The target is a PaaI family thioesterase from Novosphingobium.

Target sequence: METLKLDSPQGAGWRRINETPAGYGRTMPPIFARKTDAGAECWVVPDESSSNYQGLVHGAFLASLGEQVLYLPLALHERMGVGGGTLTVDFAMQYLAGAALGVPLVGEVECIRETGRLAFIRGTLRQDGEAVMGFTATLRKLKSRTPPGTVSENG

Starting minibinder: MTEQQEQDVMLLRIFVAILLSKARRRGITSIRPVIDPEKVRANVTVQTEEEKELALSTYERFFFG

Predicted structure:
């Protein structure tokens, strides 16, 4: 019997993407993301707030997770303009399998093609190595917007 | 505790959840991770070399991969 002392290194490349004080993303469990060579990787552990009536992860939770991570390949690879955001033009998903509460979900997202104003995104959500959702999207890249009384935030 | 320390503890919770999920898939029930929030550390008790290798490889991949 041995006890390993495993420290969390500060700034291990992960950032929480749903930390905005106000907004929809704060209703979800902590979502952490990191840059990869292909795009981005994210992790979340669904909890009771993510549940459907049958005690599985709600399909809307999976869709929300997929939609919230679409911009990461652009943001983490510095391909968004200063202060810029994105607008989802379309987002298509396929529900491949049920997902369990309390089991880590991993998302892998990449930009497969980019033009001056558009980015084409592909990704998967997996749990225990099995794909639970596949998705594609088209994003329009926007310049910074300052709505009256607020600062623009996507997340 | 600082905001950075709180986030690091949340990352440790994800790491622990990943480790336990991998262990469950392998039929391993004896890995015992305990998070120490003050030290921002996971103390992972292992019984076998297989368990130790699983814990260390998961740790390295998640935090340094």
């Amino acid at each position: 019997m041995e006890t390993l002392k495993l420290d969390s290194p500060q700034g291990a490349g992960w950032r929480r993407i749903n930390e905005t004080p106000a907004g929809y993303g704060r209703t979800m469990p902590p979502i952490f993301a990191r840059k990869t060579d292909a795009g981005a990787e994210c992790w979340v552990v669904p909890d009771e707030s993510s549940s459907n009536y049958q005690g599985l992860v709600h399909g809307a939770f999976l869709a929300s997770l997929g939609e919230q991570v679409l911009y990461l390949p652009l943001a983490l690879h510095e391909r968004m303009g200063v202060g810029g955001g994105t607008l989802t033009v379309d987002f298509a998903m396929q529900y491949l399998a049920g997902a369990a509460l309390g089991v880590p979900l991993v998302g892998e997202v990449e930009c497969i093609r980019e033009t001056g104003r558009l980015a084409f995104i592909r990704g998967t959500l997996r749990q225990d190595g099995e794909a639970v959702m596949g998705f594609t999207a088209t994003l329009r890249k926007l310049k910074s917007r300052t709505p009256p009384g607020t600062v623009s935030e996507n997340g | 505790m600082t905001e950075q320390q709180e986030q690091d503890v949340m990352l440790l919770r994800i790491f622990v959840a990943i480790l336990l999920s991998k262990a469950r898939r392998r039929g391993i029930t004896s890995i015992r991770p305990v998070i120490d929030p003050e030290k921002v550390r996971a103390n992972v008790t292992v019984q076998t070399e297989e368990e130790k290798e699983l814990a260390l490889s998961t740790y390295e991949r998640f935090f340094f991969g």

All structures here were computed, and every statement about binding is a prediction from a modeled interface rather than a measurement.

## Design 1

Val40Gly + Asn43Asp increased predicted affinity and became the baseline. Both positions lay on the binder's second strand. Gly40 kept valine's backbone hydrogen bond to target Ser8, while Asp43, like asparagine, only grazed target Thr3, Leu4 and Lys5. Binder Asp8 gained a hydrogen bond to target Ser8, and binder Arg41 traded its salt bridge with target Asp7 for contact with Leu6. A negative charge near target Lys5 may have helped, but neither swap was tested alone.

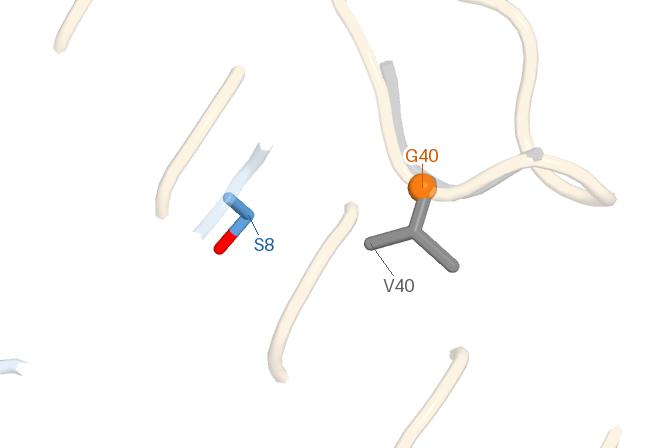
Val40Gly beside target Ser8, with the old side chain in gray, the new one in orange and target residues in blue. Each close-up shows one of several predicted models, with close polar atoms joined by dashes; only those that persist from model to model count as bonds in the text.

## Design 2

Met10Pro + Phe62Met was a far poorer predicted binder, with no reliable bound arrangement. In the baseline's first helix, Met10 had rested against target Arg16, Pro30 and Phe32. In the second helix, Phe62 had lain against target Trp14 and Trp43, its backbone hydrogen-bonding to Trp14 and Arg34. Proline disrupts helices and methionine lacks an aromatic face, so either could have been responsible.

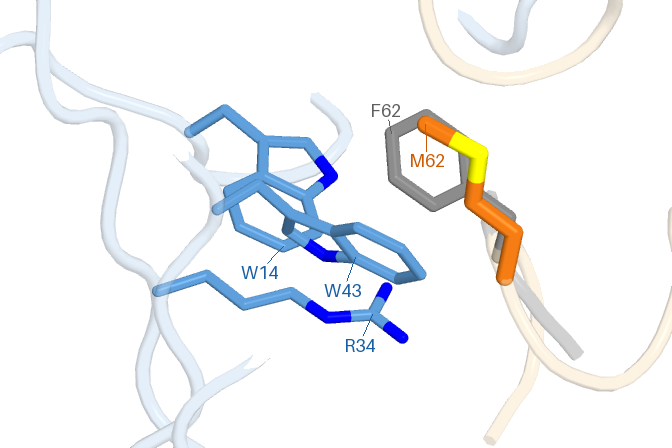
Phe62Met with target Trp14, Arg34 and Trp43.

## Design 3

With Ile14Glu + Ala17Phe, predicted affinity decreased sharply. In the binder's first helix, Ile14 had nestled against target Phe32 and Trp43, and Ala17 against Pro104. Glu14 merely brushed target Phe32 and Val45, and Phe17 hardly reached Gly102. Binder Ser21 and Arg24 also lost their bonds to target Asp128. A charge on a nonpolar patch and a bulky ring in alanine's place plausibly unseated the helix.

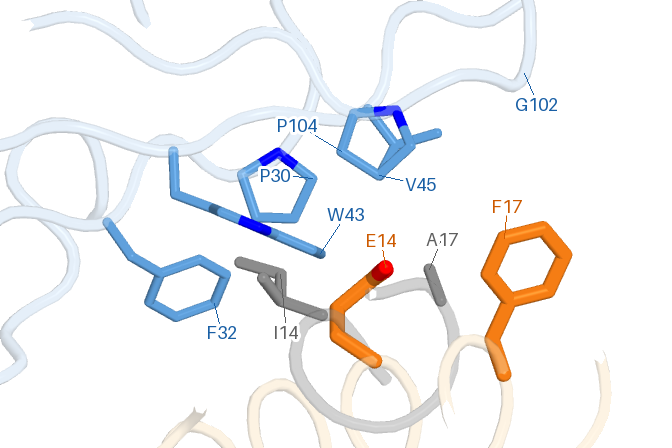
Ile14Glu + Ala17Phe with target Phe32, Trp43, Val45, Gly102 and Pro104.

## Design 4

Asp8Asn + Phe63Val made a poorer predicted binder. Binder Asn8 still touched target Ser8, now hydrogen-bonding through its backbone. Near the end of the second helix, Phe63 had covered target Ser8 and Pro9; valine kept Pro9 and added a backbone hydrogen bond to Arg34. Binder Phe62 replaced Phe64 against target Pro9. The smaller side chain probably covered this loop less well, though losing Asp8's charge may also have mattered.

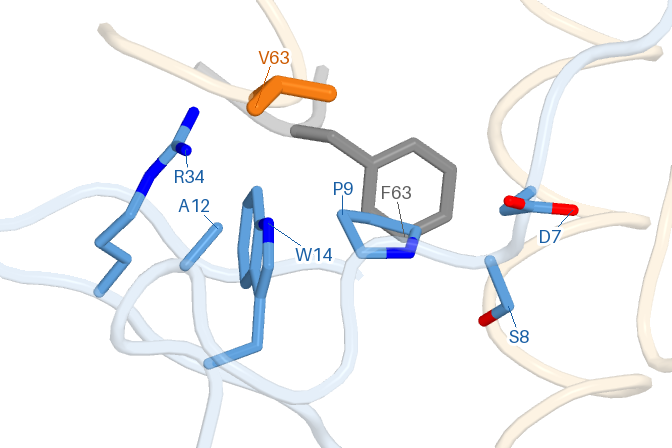
Phe63Val with target Ser8, Pro9 and Arg34.

## Design 5

Predicted affinity decreased greatly with Ala55Asn + Phe62Ile, and the binder could not be placed with confidence. Both swaps were in its second helix, where Ala55 had only skimmed target Leu4. Isoleucine kept position 62 hydrophobic, but its branched shape may have been a poor substitute for a flat ring against target Trp14 and Trp43. Asparagine, a weaker helix former than alanine, could have added to the loss.

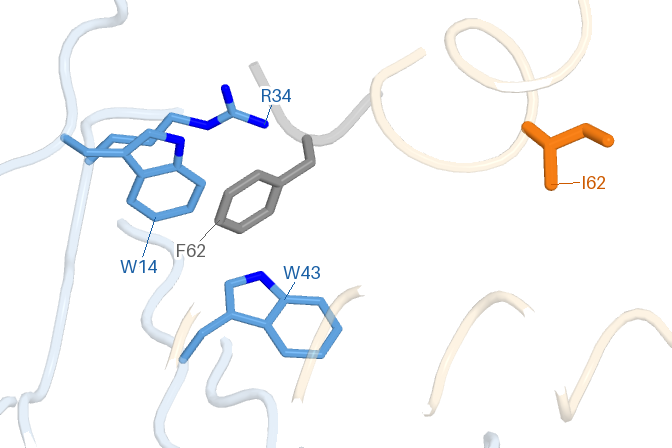
Phe62Ile, laid onto the baseline's pose, with target Trp14, Arg34 and Trp43.

## Design 6

Arg24Glu + Arg25Tyr gave a much poorer predicted binder whose position on the target was uncertain. Both arginines, late in the binder's first helix, had engaged target Asp128: Arg24 through a salt bridge, Arg25 by lying against it and hydrogen-bonding to its backbone. The swaps removed both positive charges and put a negative one near the aspartate, likely turning attraction into repulsion.

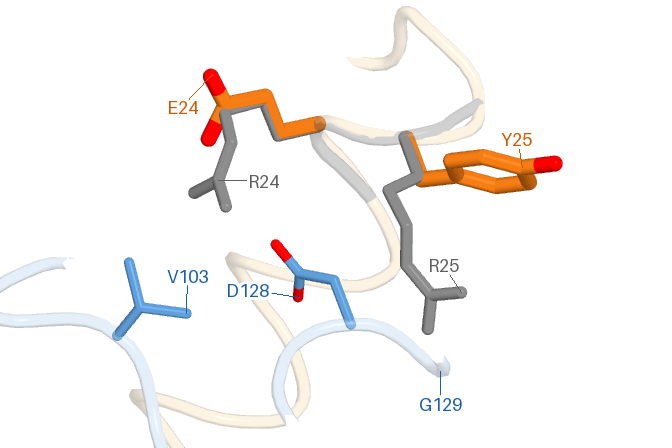
Arg24Glu + Arg25Tyr, laid onto the baseline's pose, with target Val103, Asp128 and Gly129.

## Design 7

Lys22Ala + Asp43Asn decreased predicted affinity by a wide margin. Binder position 22, in the first helix, made no lasting target contact with either residue, and position 43 still only grazed target Thr3, Leu4 and Lys5. Binder Arg41 returned from target Leu6 to its salt bridge with Asp7, while binder Arg24 lost its bridge to target Asp128. That loss may have contributed, but the contacts at the swapped positions did not explain so large a decrease.

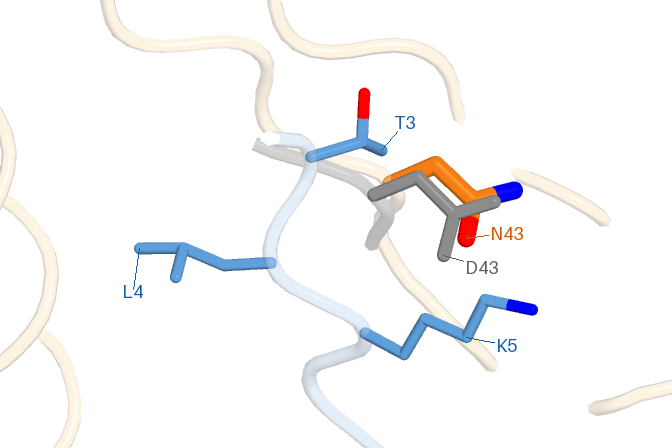
Asp43Asn with target Thr3, Leu4 and Lys5.

## Design 8

Glu3Leu + Val44Ile was a better predicted binder, and both swaps were carried forward. Binder Glu3, at the start of the first helix, had sat near the similarly charged target Glu19; leucine made no persistent contact but presumably relieved the repulsion. On the binder's strand, Ile44 kept the backbone hydrogen bond to target Leu4 but lost valine's contact with Leu6. Binder Asp43 gained contact with target Thr3 and binder Tyr59 a hydrogen bond to target Asp7, while binder Asp8 lost its bond to target Ser8.

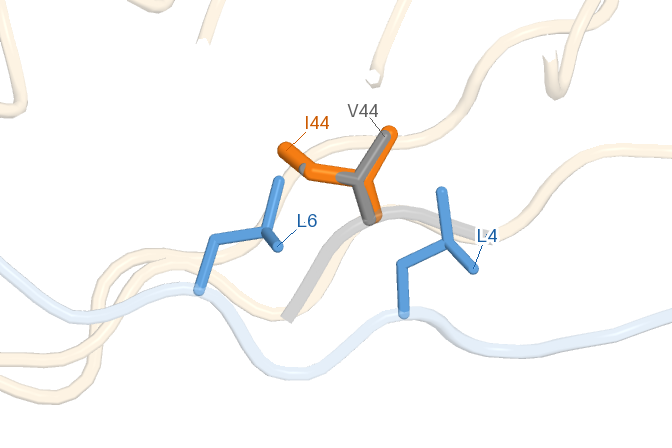
Val44Ile with target Leu4 and Leu6.

## Design 9

After Leu56Ile + Phe63Met, both in the binder's second helix, predicted affinity decreased. Ile56 met target Leu4 as leucine had. Phe63 had spanned target Ser8, Pro9 and Ala12, whereas methionine retained only Pro9 and added a backbone hydrogen bond to Trp14. Binder Tyr59 also lost a hydrogen bond to target Asp7. Together with Design 4, this suggested that the loop suited a broad ring at position 63.

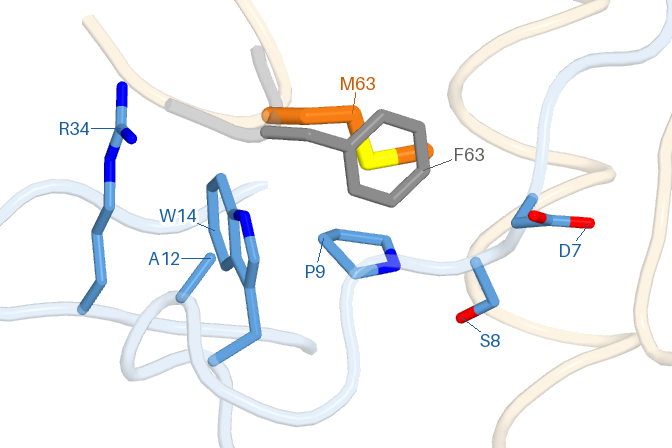
Phe63Met with target Ser8, Pro9, Ala12 and Trp14.

## Design 10

Leu11Ile + Phe62Tyr produced a far poorer predicted binder. In the binder's first helix, Leu11 had touched target Trp14 and Phe32, but isoleucine reached only Phe32. Binder Tyr62 stayed against target Trp43, yet lost contact with Trp14 and the backbone hydrogen bonds to Trp14 and Arg34. Both positions thus let go of target Trp14, a plausible cause of the decrease. Even an added hydroxyl may have been hard to accommodate here.

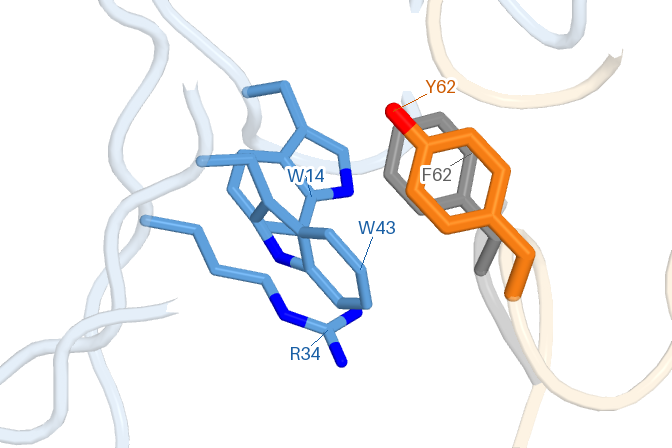
Phe62Tyr with target Trp14, Arg34 and Trp43.

## Design 11

A large decrease in predicted affinity followed Ala17Asn + Val46Arg, and no dependable complex emerged. Binder Ala17 had sat against target Pro104, while binder Val46 had touched target Glu2 and paired with its backbone. Arginine might have complemented that glutamate, but it replaced a good strand former. As in Design 3, position 17 also grew larger, possibly crowding the contact with target Pro104.

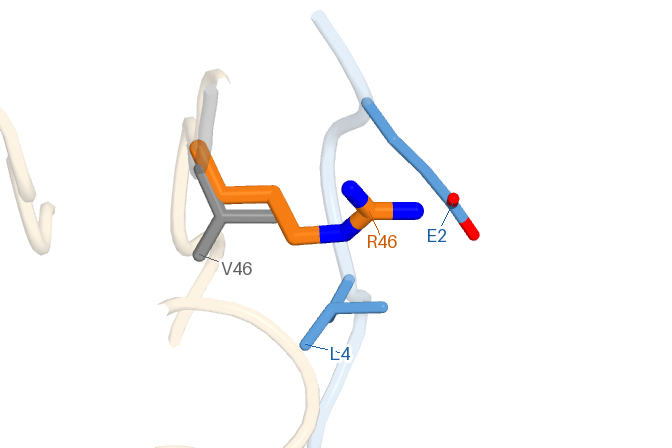
Val46Arg, laid onto the baseline's pose, with target Glu2 and Leu4.

## Design 12

Arg41Tyr + Phe64Tyr left predicted affinity essentially unchanged, and the baseline was retained. On the binder's strand, Arg41 had touched target Lys5 and Leu6, despite sharing the lysine's positive charge. Tyrosine removed that pairing of charges and lay against target Lys5 and Asp7. Binder Tyr64 met target Pro9 just as phenylalanine had. Both positions appeared tolerant, although opposing effects could have canceled.

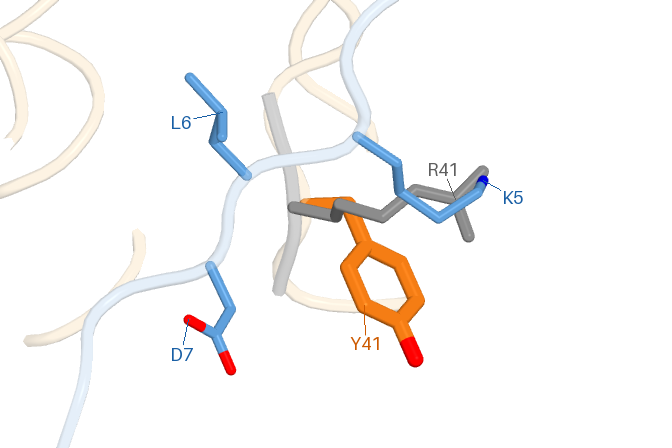
Arg41Tyr with target Lys5, Leu6 and Asp7.

## Design 13

With Gln7His + Val9Ile, both in the binder's first helix, predicted affinity increased, and this design became the baseline. His7 preserved glutamine's hydrogen bond to target Glu19 and contact with Phe32, while also reaching Arg16. Position 9 stayed clear of the target with either residue. Binder Leu3 now met target Glu19, and binder Asp8 regained its hydrogen bond to target Ser8. Histidine, offering both a flat ring and polar atoms, seemed the likelier contributor, though an indirect effect of Ile9 remained possible.

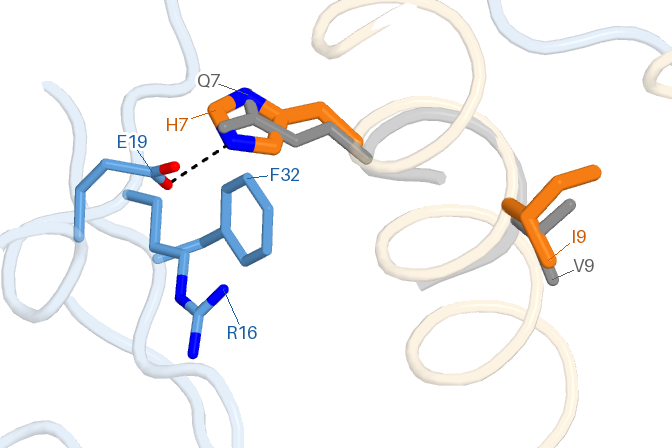
Gln7His + Val9Ile with target Arg16, Glu19 and Phe32.

## Design 14

Leu12Ile + Phe62His was a much poorer predicted binder and yielded no trustworthy binding geometry. Binder Leu12 had lain against target Asp7 and Ser8, and isoleucine's branching near the backbone may have suited the first helix less well. At binder position 62, histidine offered target Trp14 and Trp43 a smaller, more polar ring. Like the other replacements there, it hinted at a need for phenylalanine's particular shape and nonpolar surface.

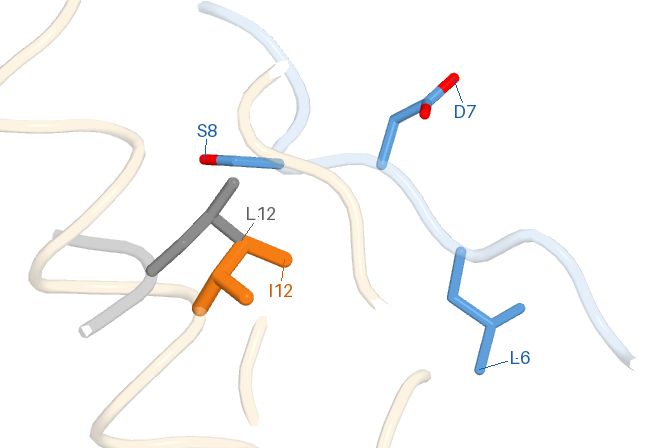
Leu12Ile with target Leu6, Asp7 and Ser8.

## Design 15

Ile14Tyr + Phe15Leu decreased predicted affinity steeply. In the binder's first helix, Ile14 had touched target Trp43; tyrosine spread across target Phe32, Trp43, Val44 and Val45 and hydrogen-bonded to the backbone of Pro30. However, Leu15 lost phenylalanine's contact with target Leu6, and binder Leu3, Met10 and Tyr59 stopped resting against target Glu19, Arg16 and Asp7, respectively. The new contacts at position 14 may have come at the expense of the overall fit.

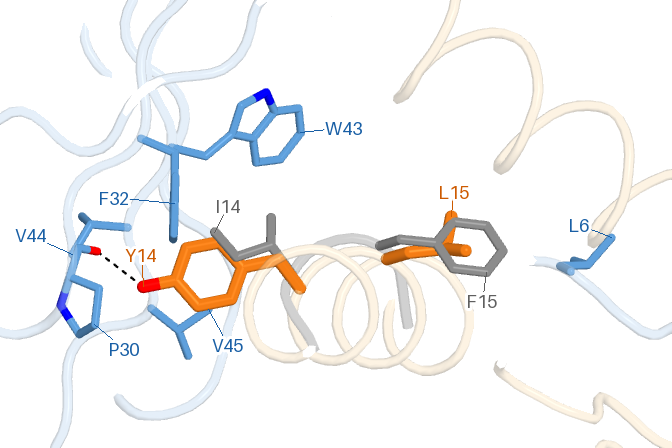
Ile14Tyr + Phe15Leu with target Leu6, Pro30, Phe32, Trp43, Val44 and Val45.

## Design 16

Asp43Asn + Arg61Val gave a far poorer predicted binder, without a well-defined placement. Binder Asp43 had touched target Thr3, and binder Arg61 had hydrogen-bonded through its backbone to target Arg34. Valine could in principle make that bond, but it favors helices less and may have disturbed the turn holding binder Phe62. Asp43Asn had also accompanied the decrease in Design 7, again without being isolated.

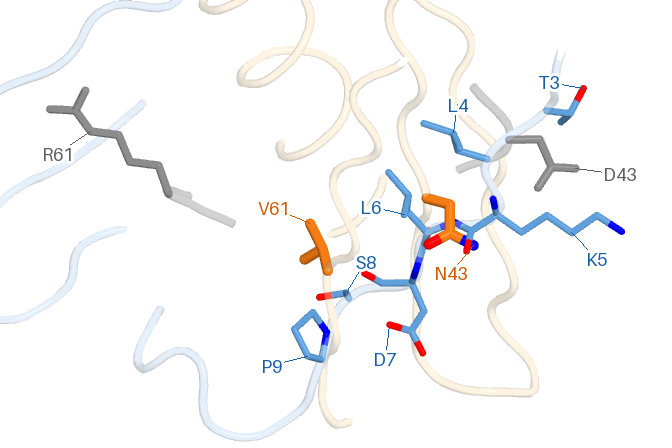
Asp43Asn + Arg61Val, laid onto the baseline's pose, with target Thr3, Leu4 and Lys5.

## What the target wants from a binder

Design 13 was the best overall and a far better predicted binder than the start, with a confidently modeled interface. It carried Glu3Leu + Gln7His + Val9Ile + Val40Gly + Asn43Asp + Val44Ile.

Final sequence: MTLQQEHDIMLLRIFVAILLSKARRRGITSIRPVIDPEKGRADITVQTEEEKELALSTYERFFFG

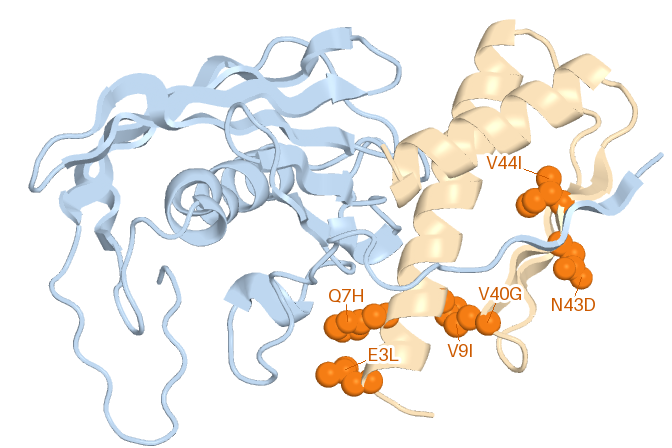
The final complex, with the target in pale blue, the binder in pale orange and side chains that differ from the start as orange spheres.

Because swaps came in pairs, preferences at single positions remained inferences. The predictions favored a binder strand whose residues 42, 44 and 46 paired through their backbones with target Leu6, Leu4 and Glu2, with aspartate at binder position 43.

Along the binder's first helix, they favored nonpolar Met10, Leu11, Ile14 and Ile18 over the target surface formed by Trp14, Phe32 and Trp43, along with Phe15 against target Leu6 and a small Ala17 against target Pro104. An uncharged binder residue 3 and a hydrogen-bonding His7 suited target Glu19, while binder Arg24 and Arg25 complemented target Asp128. In the second helix, they favored Phe62 against the target's tryptophans and Phe63 over its Ser8 to Ala12 loop. Tyrosine appeared acceptable at binder positions 41 and 64.

The predictions argued against acidic side chains facing target Glu19 or Asp128, proline within the binder's first helix, charge or extra bulk at its position 14, and larger residues at 17. Above all, they favored leaving binder Phe62 alone, since every design that replaced it was a far poorer predicted binder.